# Reading a Nanobody Interface: A Study Guide to a PNKP-Family Phosphatase Domain

The target is a polynucleotide kinase PNKP phosphatase domain-containing protein from Alphaproteobacteria, possibly one domain of a longer chain. The binder is a nanobody. All structures and outcomes here are computed: a structure prediction model's view of the interface, not an assay, decides each verdict, and real binding is unknown.

Target sequence: MTNPAKPCVVFDVDGTLAEFDAGRLGHFVHGVEKQWDAFHDAMADAPLIAPVAKLMRRLKDSGETIVICSGRPRGWAEYTIAWLRKHDLPFDGIYLRAEDQDEASDPDVKRRALAEMKADGLIPWLVIDDRSSVVEAWRAEGLVCLQCAPGDF

Starting nanobody: QVQLQESGGGLVQAGGSLRLSCAVSGSISDINIMGWYRQAPGKQREFVASITSRGIIIYRDSVKGRFTISRDNAKNTVYLQMNSLKPEDTAVYYCNALRISGEDDFDLYDYWGQGTQVTVSS

Computed backbone of the complex, before any changes:
């Protein structure tokens, strides 16, 4: 017997729920010298984007199933989960960058995550994301995606 | 199976201190996140503090600088030291443990204590 299909709303993290400074965070992992401990601390201490968080909480309070989908690394899931819990962000599922996808593009990470969601019986009906290339990938999969921040202009 | 038992709650005047303890049955090292939450009457449960297995400590902004979370692996215990208590801190405090297990979509196992009452009088 398969599990009943469950509609859900999908939220990205960096640039959507959490402020993301590509210059600052890129410095920790893209420069001449990578600083993994400092990068992990910055992920745990990222400021909240309050308007998006408010939307998420209201959807959850209304009975929606909330799923987190992020390009953050699966091997450090506890950092992301601790951050979500710090901000009282409720979620029913979480999908992260797989260990074999360290060099995959964010759209490719999100495509695989969508396949995993469907295999788990989840049916996304709305996605919240900020990055234009990822928004385009969600829409190419036939999903309504609300772009919550300026694109890469 | 993980069981949690809180202690150390009570009545205290504003400006006072309390230390909450959370005794953990089973190995604390198998727990990815230990945390404290609180719930005041008529309000939703809210995050207070957490400590991860890799030592990352996070606080709710309103308690930062007043509360300290720590753990003692030898005693299998997590603590919350609460200083400079305010009437707004009045709540039932719950210890939480989260174990992360699974392959693709993670299985999250939450364990909760029964709660301990903290009352801060003005």
């Amino acid at each position: 017997m398969t599990n009943p299909a469950k509609p859900c709303v999908v939220f990205d993290v960096d640039g959507t729920l959490a402020e993301f400074d590509a210059g600052r965070l890129g410095h920790f992992v893209h420069g001449v010298e990578k600083q993994w401990d400092a990068f992990h601390d910055a992920m745990a201490d990222a400021p909240l984007i309050a308007p998006v968080a408010k939307l998420m909480r209201r959807l959850k309070d209304s009975g929606e199933t909330i799923v987190i989908c992020s390009g953050r690394p699966r091997g450090w899931a506890e950092y992301t989960i601790a951050w979500l819990r710090k901000h009282d962000l409720p979620f029913d599922g979480i999908y992260l960058r797989a260990e074999d996808q360290d060099e995959a593009s964010d759209p490719d990470v999100k495509r695989r995550a969508l396949a995993e969601m469907k295999a788990d019986g989840l049916i996304p009906w709305l996605v919240i994301d900020d990055r234009s290339s990822v928004v385009e990938a969600w829409r190419a999969e036939g999903l309504v995606c609300l772009q919550c921040a300026p694109g890469d202009f | 199976q993980v069981q949690l038992q809180e202690s150390g709650g009570g009545l205290v005047q504003a400006g006072g201190s309390l230390r909450l303890s959370c005794a953990v049955s089973g190995s604390i090292s198998d727990i990815n996140i230990m945390g404290w939450y609180r719930q005041a009457p008529g309000k939703q449960r809210e995050f207070v503090a957490s400590i991860t297995s890799r030592g990352i400590i996070i606080y709710r902004d309103s308690v930062k600088g007043r509360f300290t979370i720590s753990r003692d692996n030898a005693k299998n215990t997590v603590y919350l030291q609460m200083n400079s208590l305010k009437p707004e801190d009045t709540a039932v405090y719950y210890c939480n443990a989260l174990r992360i297990s699974g392959e693709d979509d993670f299985d999250l196992y939450d364990y909760w204590g029964q709660g301990t009452q903290v009352t801060v009088s003005s």

Residues are numbered sequentially along each chain. The starting design sits mainly on the target's helical stretch from Glu78 to Lys86. From the binder's CDR1, Ile33 lies against Glu78, Ile81 and Ala82. From CDR2, Arg54 forms a salt bridge with Glu78, while Ile56 meets Tyr79 and Ile58 meets Ala44, Ala82 and Lys86. In CDR3, Asn96, Leu98 and Asp110 gather around target Arg85, and Phe106 reaches Arg74, Ala77, Ile94 and Leu96.

Below, "the template" means the best design so far. Try to answer each question before reading on.

## 1. Phe106 to Thr

Were the binder to carry Phe106 to Thr, in CDR3, how would it fare against the target relative to the template?

Prediction: likely on par with the template, which stays as it is. Phe106 touches target Arg74, Ala77, Ile94 and Leu96; Thr106 touches only Tyr95. Small gains by neighbouring binder residues, such as Leu108 meeting Ile94, may make up for the lost aromatic surface.

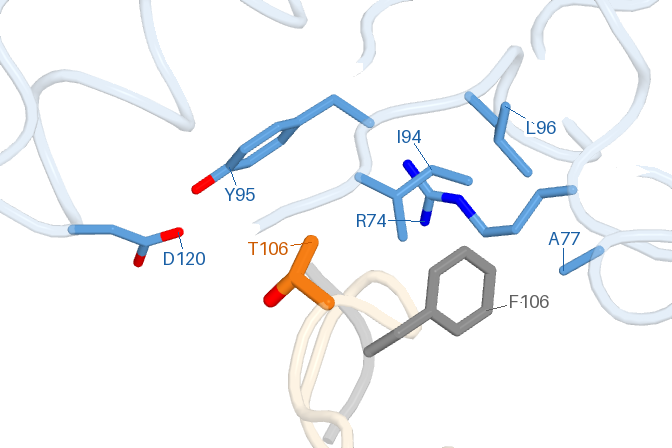
Close-up of Phe106 to Thr, with the old side chain gray, the new one orange, and target residues including Arg74, Ala77, Ile94 and Leu96 blue. Only one of the repeated predictions is pictured each time, with dashes for its possible hydrogen bonds; the description keeps to bonds found in a majority of the models.

## 2. Ser50 to Lys, Asn96 to Arg, Asp105 to Asn

Does binding to the target get worse or better with the mutant carrying Ser50 to Lys, Asn96 to Arg and Asp105 to Asn?

Prediction: worse, most likely, and by a wide margin; the template stays. Before the swaps, Ser50 in CDR2 only grazes target Ala82, Asn96 hydrogen-bonds to Arg85, and Asp105 lies by Tyr95 and Asp120. The model finds no placement it trusts for the mutant, so there are no new contacts to read. Two added positive charges near Arg85 may be part of the trouble, but the three swaps cannot be separated here.

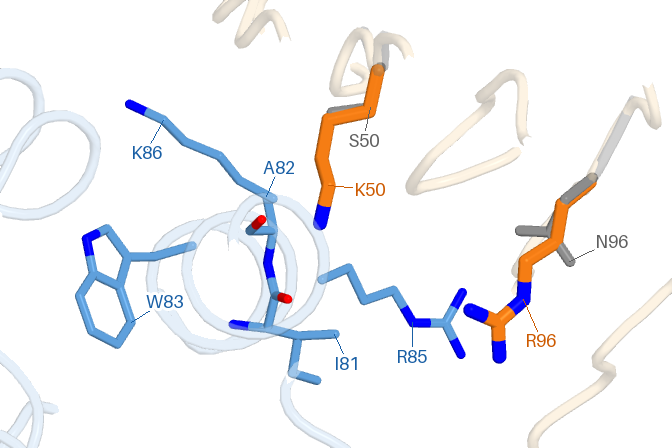
Close-up of Ser50 to Lys and Asn96 to Arg, with the mutant laid onto the earlier design's pose, showing target Ile81, Ala82, Trp83, Arg85 and Lys86.

## 3. Asn96 to Arg

Does Asn96 to Arg, in CDR3, push the predicted affinity of the binder up or down?

Prediction: down, and far down; the template stays. Asn96 offers target Arg85 a hydrogen bond. Arg96 still lies against Arg85, but now sets one positive charge beside another. That repulsion is the likely reason for the drop, and this mutant tests the swap on its own.

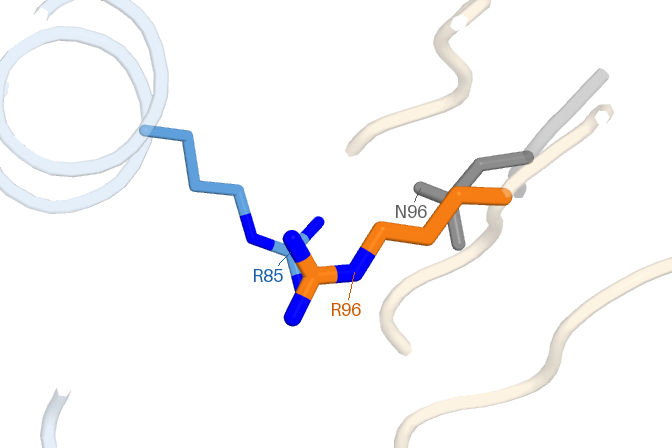
Close-up of Asn96 to Arg beside target Arg85.

## 4. Ser50 to Ala, Glu103 to Lys, Asp110 to Val

What is the expected binding outcome of Ser50 to Ala, Glu103 to Lys and Asp110 to Val relative to the template?

Prediction: likely impaired, severely; the template stays. Residue 50 has little contact either way, and residue 103 keeps its backbone hydrogen bond to target Arg74. The clearest change is at 110, where Asp forms a salt bridge with Arg85 and Val hardly reaches it. An uncharged, nonpolar side chain cannot replace that pairing, which may explain much of the loss, though the three swaps came together.

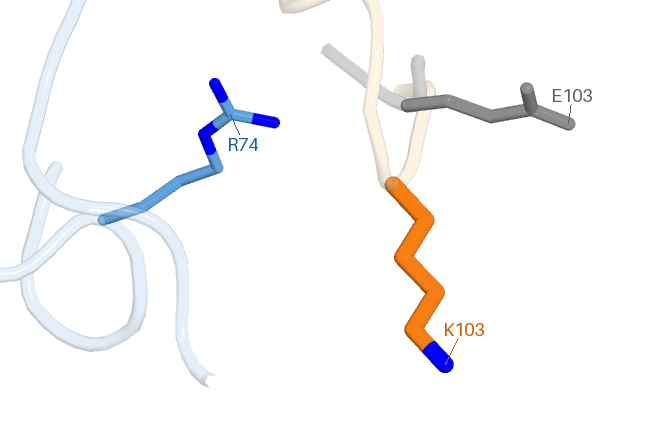
Close-up of Glu103 to Lys beside target Arg74.

## 5. Ile56 to Gly

Does Ile56 to Gly, in CDR2, leave predicted binding unchanged?

Prediction: no, binding goes up, and the swap is carried forward into a new template. Ile56 rests against target Tyr79, whereas Gly56 has almost no contact there. Arg54 also loses its packing against Glu78, though their salt bridge remains. Elsewhere, the binder's Asp61 gains a salt bridge with target Lys86. That may help, but the contacts do not fully explain why removing a side chain is favored.

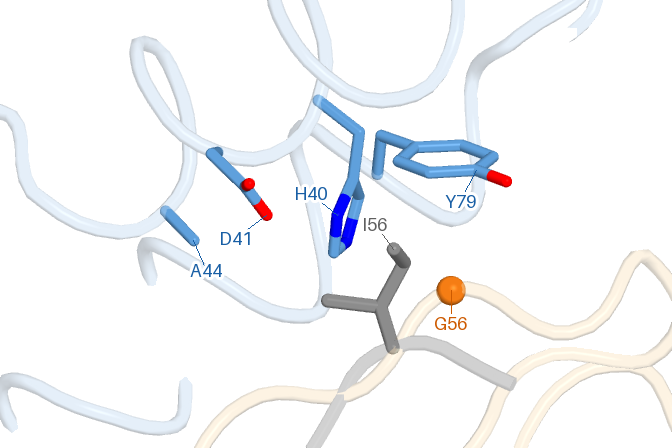
Close-up of Ile56 to Gly, with target His40, Asp41, Ala44 and Tyr79 drawn.

## 6. Leu98 to Gly

Is the Leu98 to Gly mutant, changed in CDR3, predicted to bind the target less or more avidly than the template?

Prediction: far less avidly; the template stays. Leu98 lies along target Arg85, and Gly98 has no side chain with which to do so. Asn96 recovers a hydrogen bond to Arg85, but Asp104 loses its salt bridge with Arg74. The missing bulk at 98 is the likeliest cause.

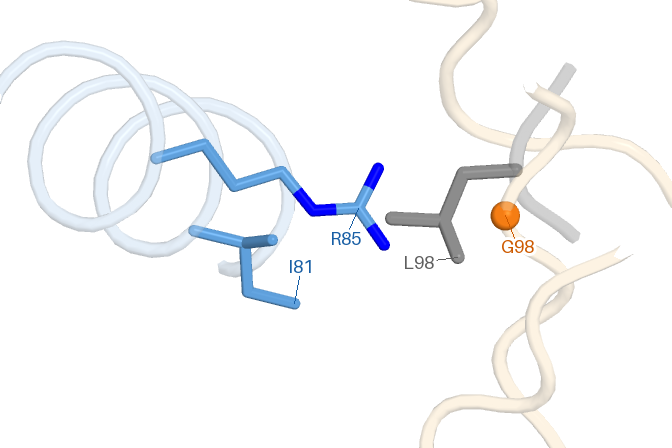
Close-up of Leu98 to Gly, with target Ile81 and Arg85 drawn.

## 7. Ser50 to Asn, Ser53 to Asp, Arg54 to Asp

Were the binder to carry Ser50 to Asn, Ser53 to Asp and Arg54 to Asp, all in CDR2, how would it fare relative to the template?

Prediction: likely much worse, so the template stays. Arg54 does a lot of work: a salt bridge with target Glu78, a hydrogen bond to the backbone of Gly75, and packing against Trp76. Ser50 and Ser53 make only slight contact. The mutant has no reliable placement, so its own contacts are unknown. Putting acids near Glu78 probably swaps attraction for repulsion, but no single swap is isolated.

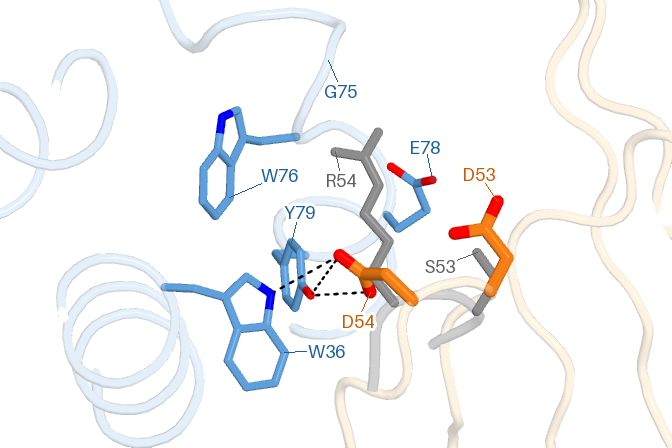
Close-up of Arg54 to Asp and Ser53 to Asp, with target Trp36, Gly75, Trp76, Glu78 and Tyr79 drawn.

## 8. Asp110 to Gln

Does binding to the target get worse or better with the Asp110 to Gln mutant, changed in CDR3?

Prediction: most likely neither; the template stays. Asp110 holds target Arg85 by a salt bridge, and Gln110 holds it by a hydrogen bond. Tyr37 and Asn96 of the binder also gain hydrogen bonds to Arg85. A polar, uncharged partner seems able to stand in for the acid here.

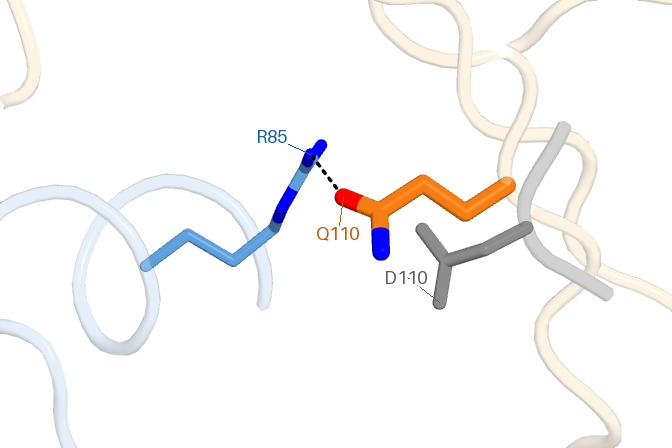
Close-up of Asp110 to Gln beside target Arg85.

## 9. Arg54 to His, Gly56 to Asn, Ile100 to Leu

Do Arg54 to His, Gly56 to Asn and Ile100 to Leu together push the predicted affinity up or down?

Prediction: down; the template stays. His54 keeps its place against target Trp76 and hydrogen-bonds to Glu78, but loses the salt bridge and the link to Gly75's backbone. Asn56 regains contact with Tyr79, while Leu100 keeps Ile81 but loses Glu78. The weaker grip at 54 is a plausible reason, though the swaps are not separated.

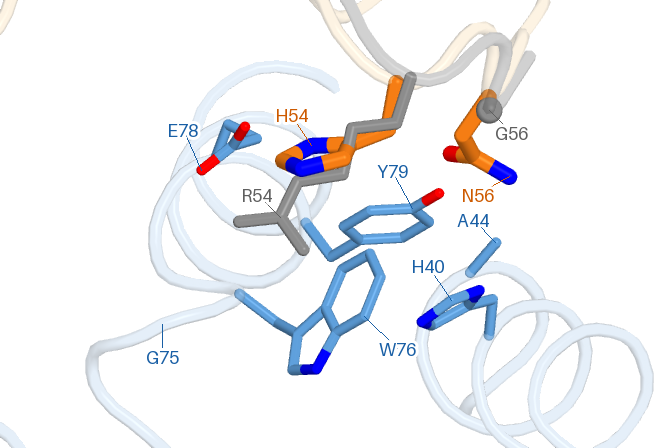
Close-up of Arg54 to His and Gly56 to Asn, with target residues including Gly75, Trp76, Glu78 and Tyr79 drawn.

## 10. Ser50 to Arg

What is the expected binding outcome of Ser50 to Arg, in CDR2, relative to the template?

Prediction: likely impaired, by a large margin; the template stays. Ser50 merely grazes target Ala82. Arg50 reaches Arg85 and lies against it, like charge to like charge. Ser53 and Arg54 gain hydrogen bonds to Glu78, yet the mutant still falls far behind, probably because of the repulsion at Arg85.

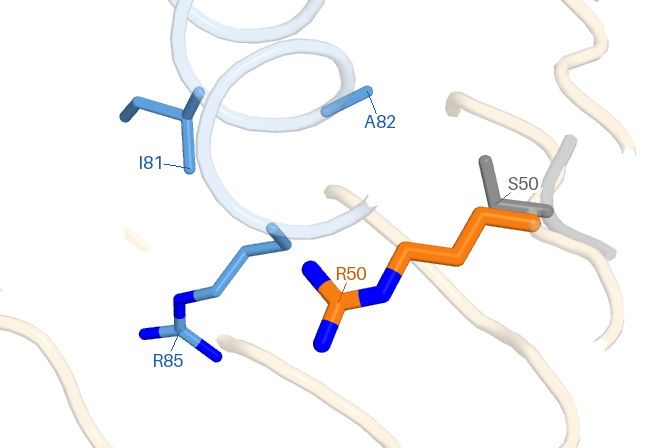
Close-up of Ser50 to Arg, with target Ile81, Ala82 and Arg85 drawn.

## 11. Asp105 to Thr

Does Asp105 to Thr, in CDR3, leave predicted binding unchanged?

Prediction: yes, about unchanged, and the template stays. Asp105 hydrogen-bonds to the backbone of target Ile94 and touches Tyr95, but sits near the like charge of Asp120. Thr105 instead hydrogen-bonds to Asp120 and lies against it. Relief from that repulsion may balance the contacts given up.

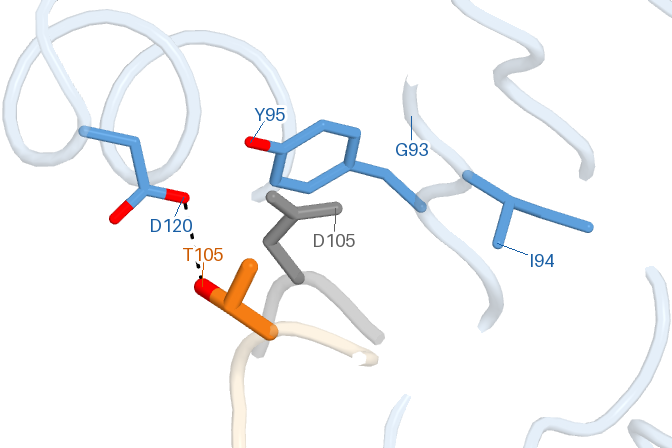
Close-up of Asp105 to Thr, with target Gly93, Ile94, Tyr95 and Asp120 drawn.

## 12. Thr52 to Ile

Is the Thr52 to Ile mutant, changed in CDR2, predicted to bind the target less or more avidly than the template?

Prediction: more avidly, and the swap is carried forward. Thr52 meets only target Glu78; Ile52 meets Glu78, Tyr79 and Ala82. The larger, greasier side chain probably suits this patch. The gain comes even though the salt bridges from Asp61 to Lys86 and from Asp104 to Arg74 disappear.

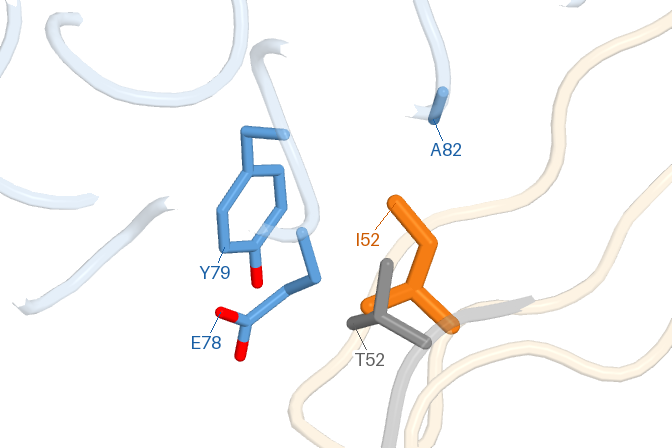
Close-up of Thr52 to Ile, with target Glu78, Tyr79 and Ala82 drawn.

## 13. Ile58 to Tyr, Gly102 to Leu, Phe106 to Ile

Were the binder to carry Ile58 to Tyr, Gly102 to Leu and Phe106 to Ile, how would it fare relative to the template?

Prediction: likely better, and all three swaps are carried forward. Tyr58, in CDR2, keeps Ile58's contacts with target Ala44, Ala82 and Lys86 and adds Trp83. In CDR3, Leu102 meets Arg74, where Gly102 had no lasting contact, and Ile106 keeps Arg74, Ile94 and Leu96 but gives up Ala77. Added side-chain surface at 58 and 102 may help, but the credit belongs to the set.

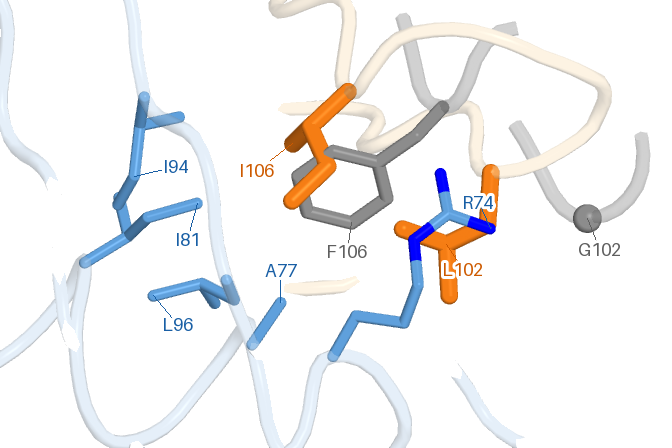
Close-up of Phe106 to Ile and Gly102 to Leu, with target Arg74, Ala77, Ile81, Ile94 and Leu96 drawn.

## 14. Ile33 to Ser, Ser50 to Tyr, Ile100 to Val

Does binding to the target get worse or better with the mutant carrying Ile33 to Ser, Ser50 to Tyr and Ile100 to Val?

Prediction: most likely neither; the template stays. Ser33 gives up nearly all of Ile33's contact with target Glu78, Ile81 and Ala82, and Val100 keeps Ile81 but drops Ala77 and Glu78. Tyr50, however, meets Ala82 and Arg85 and hydrogen-bonds to Arg85. This uncharged, polar aromatic may offset losses elsewhere.

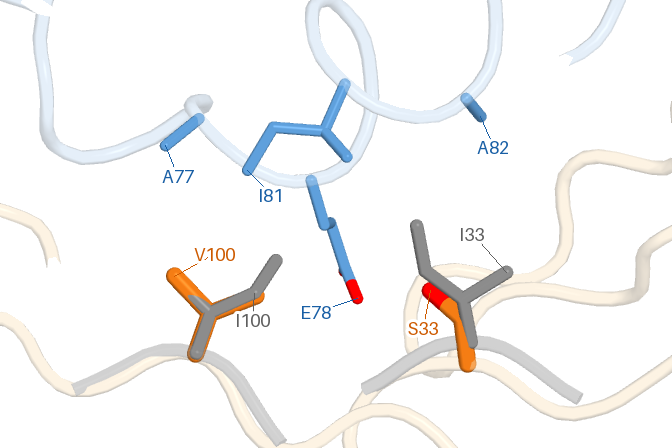
Close-up of Ile100 to Val and Ile33 to Ser, with target Ala77, Glu78, Ile81 and Ala82 drawn.

## 15. Leu98 to Pro, Leu102 to Tyr, Asp105 to Leu

Do Leu98 to Pro, Leu102 to Tyr and Asp105 to Leu, all in CDR3, push the predicted affinity up or down?

Prediction: down; the template stays. Pro98 still lies against target Arg85. Tyr102 keeps the backbone hydrogen bond to Arg74, meets Gly75 and Ala77, and hydrogen-bonds to Glu78. Leu105 meets Ala77 and Ile94. Meanwhile, Arg54 loses its salt bridge with Asp37. The contacts do not settle why a mutant with so many new ones falls behind, or which swap is to blame.

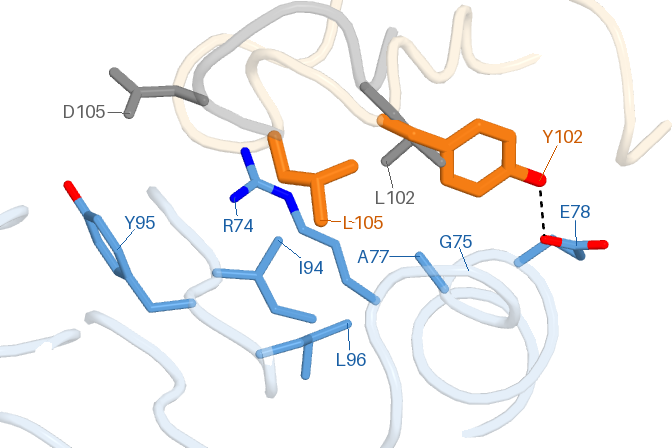
Close-up of Leu102 to Tyr and Asp105 to Leu, with target residues including Arg74, Ala77, Glu78 and Ile94 drawn.

## 16. Ile33 to Val

What is the expected binding outcome of Ile33 to Val, in CDR1, relative to the template?

Prediction: likely comparable, so the template stays. Ile33 lies against target Glu78, Ile81 and Ala82, while the shorter Val33 only brushes Glu78. Arg54 also loses its salt bridge with Asp37. In return, Ile52 gains Ala82 and Gly55 gains a backbone hydrogen bond to Tyr79, which may even things out.

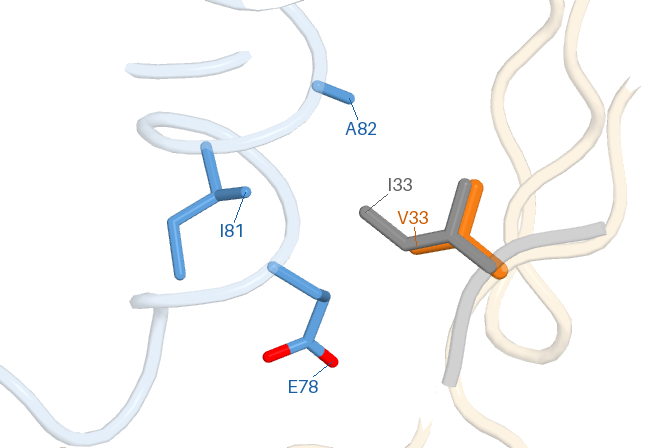
Close-up of Ile33 to Val, with target Glu78, Ile81 and Ala82 drawn.

## What this target wants from a binder

The best design overall is the template from question 13, carrying Ile52, Gly56, Tyr58, Leu102 and Ile106. It is predicted to be far better than the starting design.

Final nanobody: QVQLQESGGGLVQAGGSLRLSCAVSGSISDINIMGWYRQAPGKQREFVASIISRGGIYYRDSVKGRFTISRDNAKNTVYLQMNSLKPEDTAVYYCNALRISLEDDIDLYDYWGQGTQVTVSS

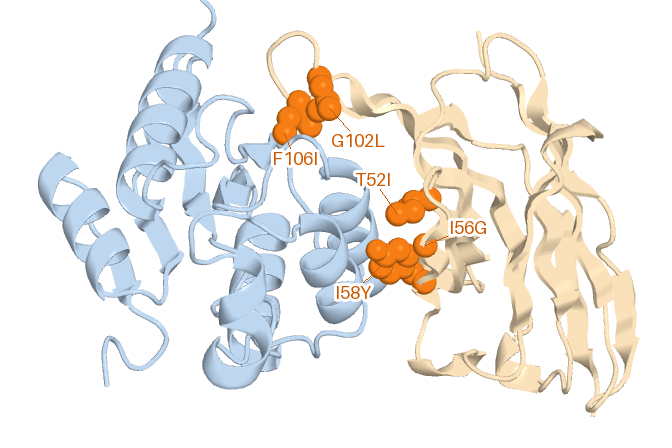
The whole final complex, with the target pale blue, the binder pale orange, and the side chains that differ from the start shown as orange spheres.

The predictions favor treating target Arg85 as the main checkpoint. Binder position 110 should be acidic or at least polar: Asp and Gln come out level, while Val appears only in a group that fails badly. Position 98 needs bulk, since Gly alone is very costly. Avoid Arg at 96 or 50, where each alone brings a large predicted loss.

Around target Glu78, the predictions favor keeping Arg54, which pairs with this acid and reaches Gly75 and Trp76. Its His and Asp replacements fared poorly, though only in company. Position 52 favors greasy Ile over Thr, and position 56 favors Gly over Ile, for reasons the contacts leave partly open.

Tyr58, Leu102 and Ile106 are favored as a set, so their separate worth is unknown. Some positions look forgiving: Val serves about as well as Ile at 33, and Thr about as well as Asp at 105. More contact is not always better, so judge a swap by the charge and shape it meets, not by how much it touches.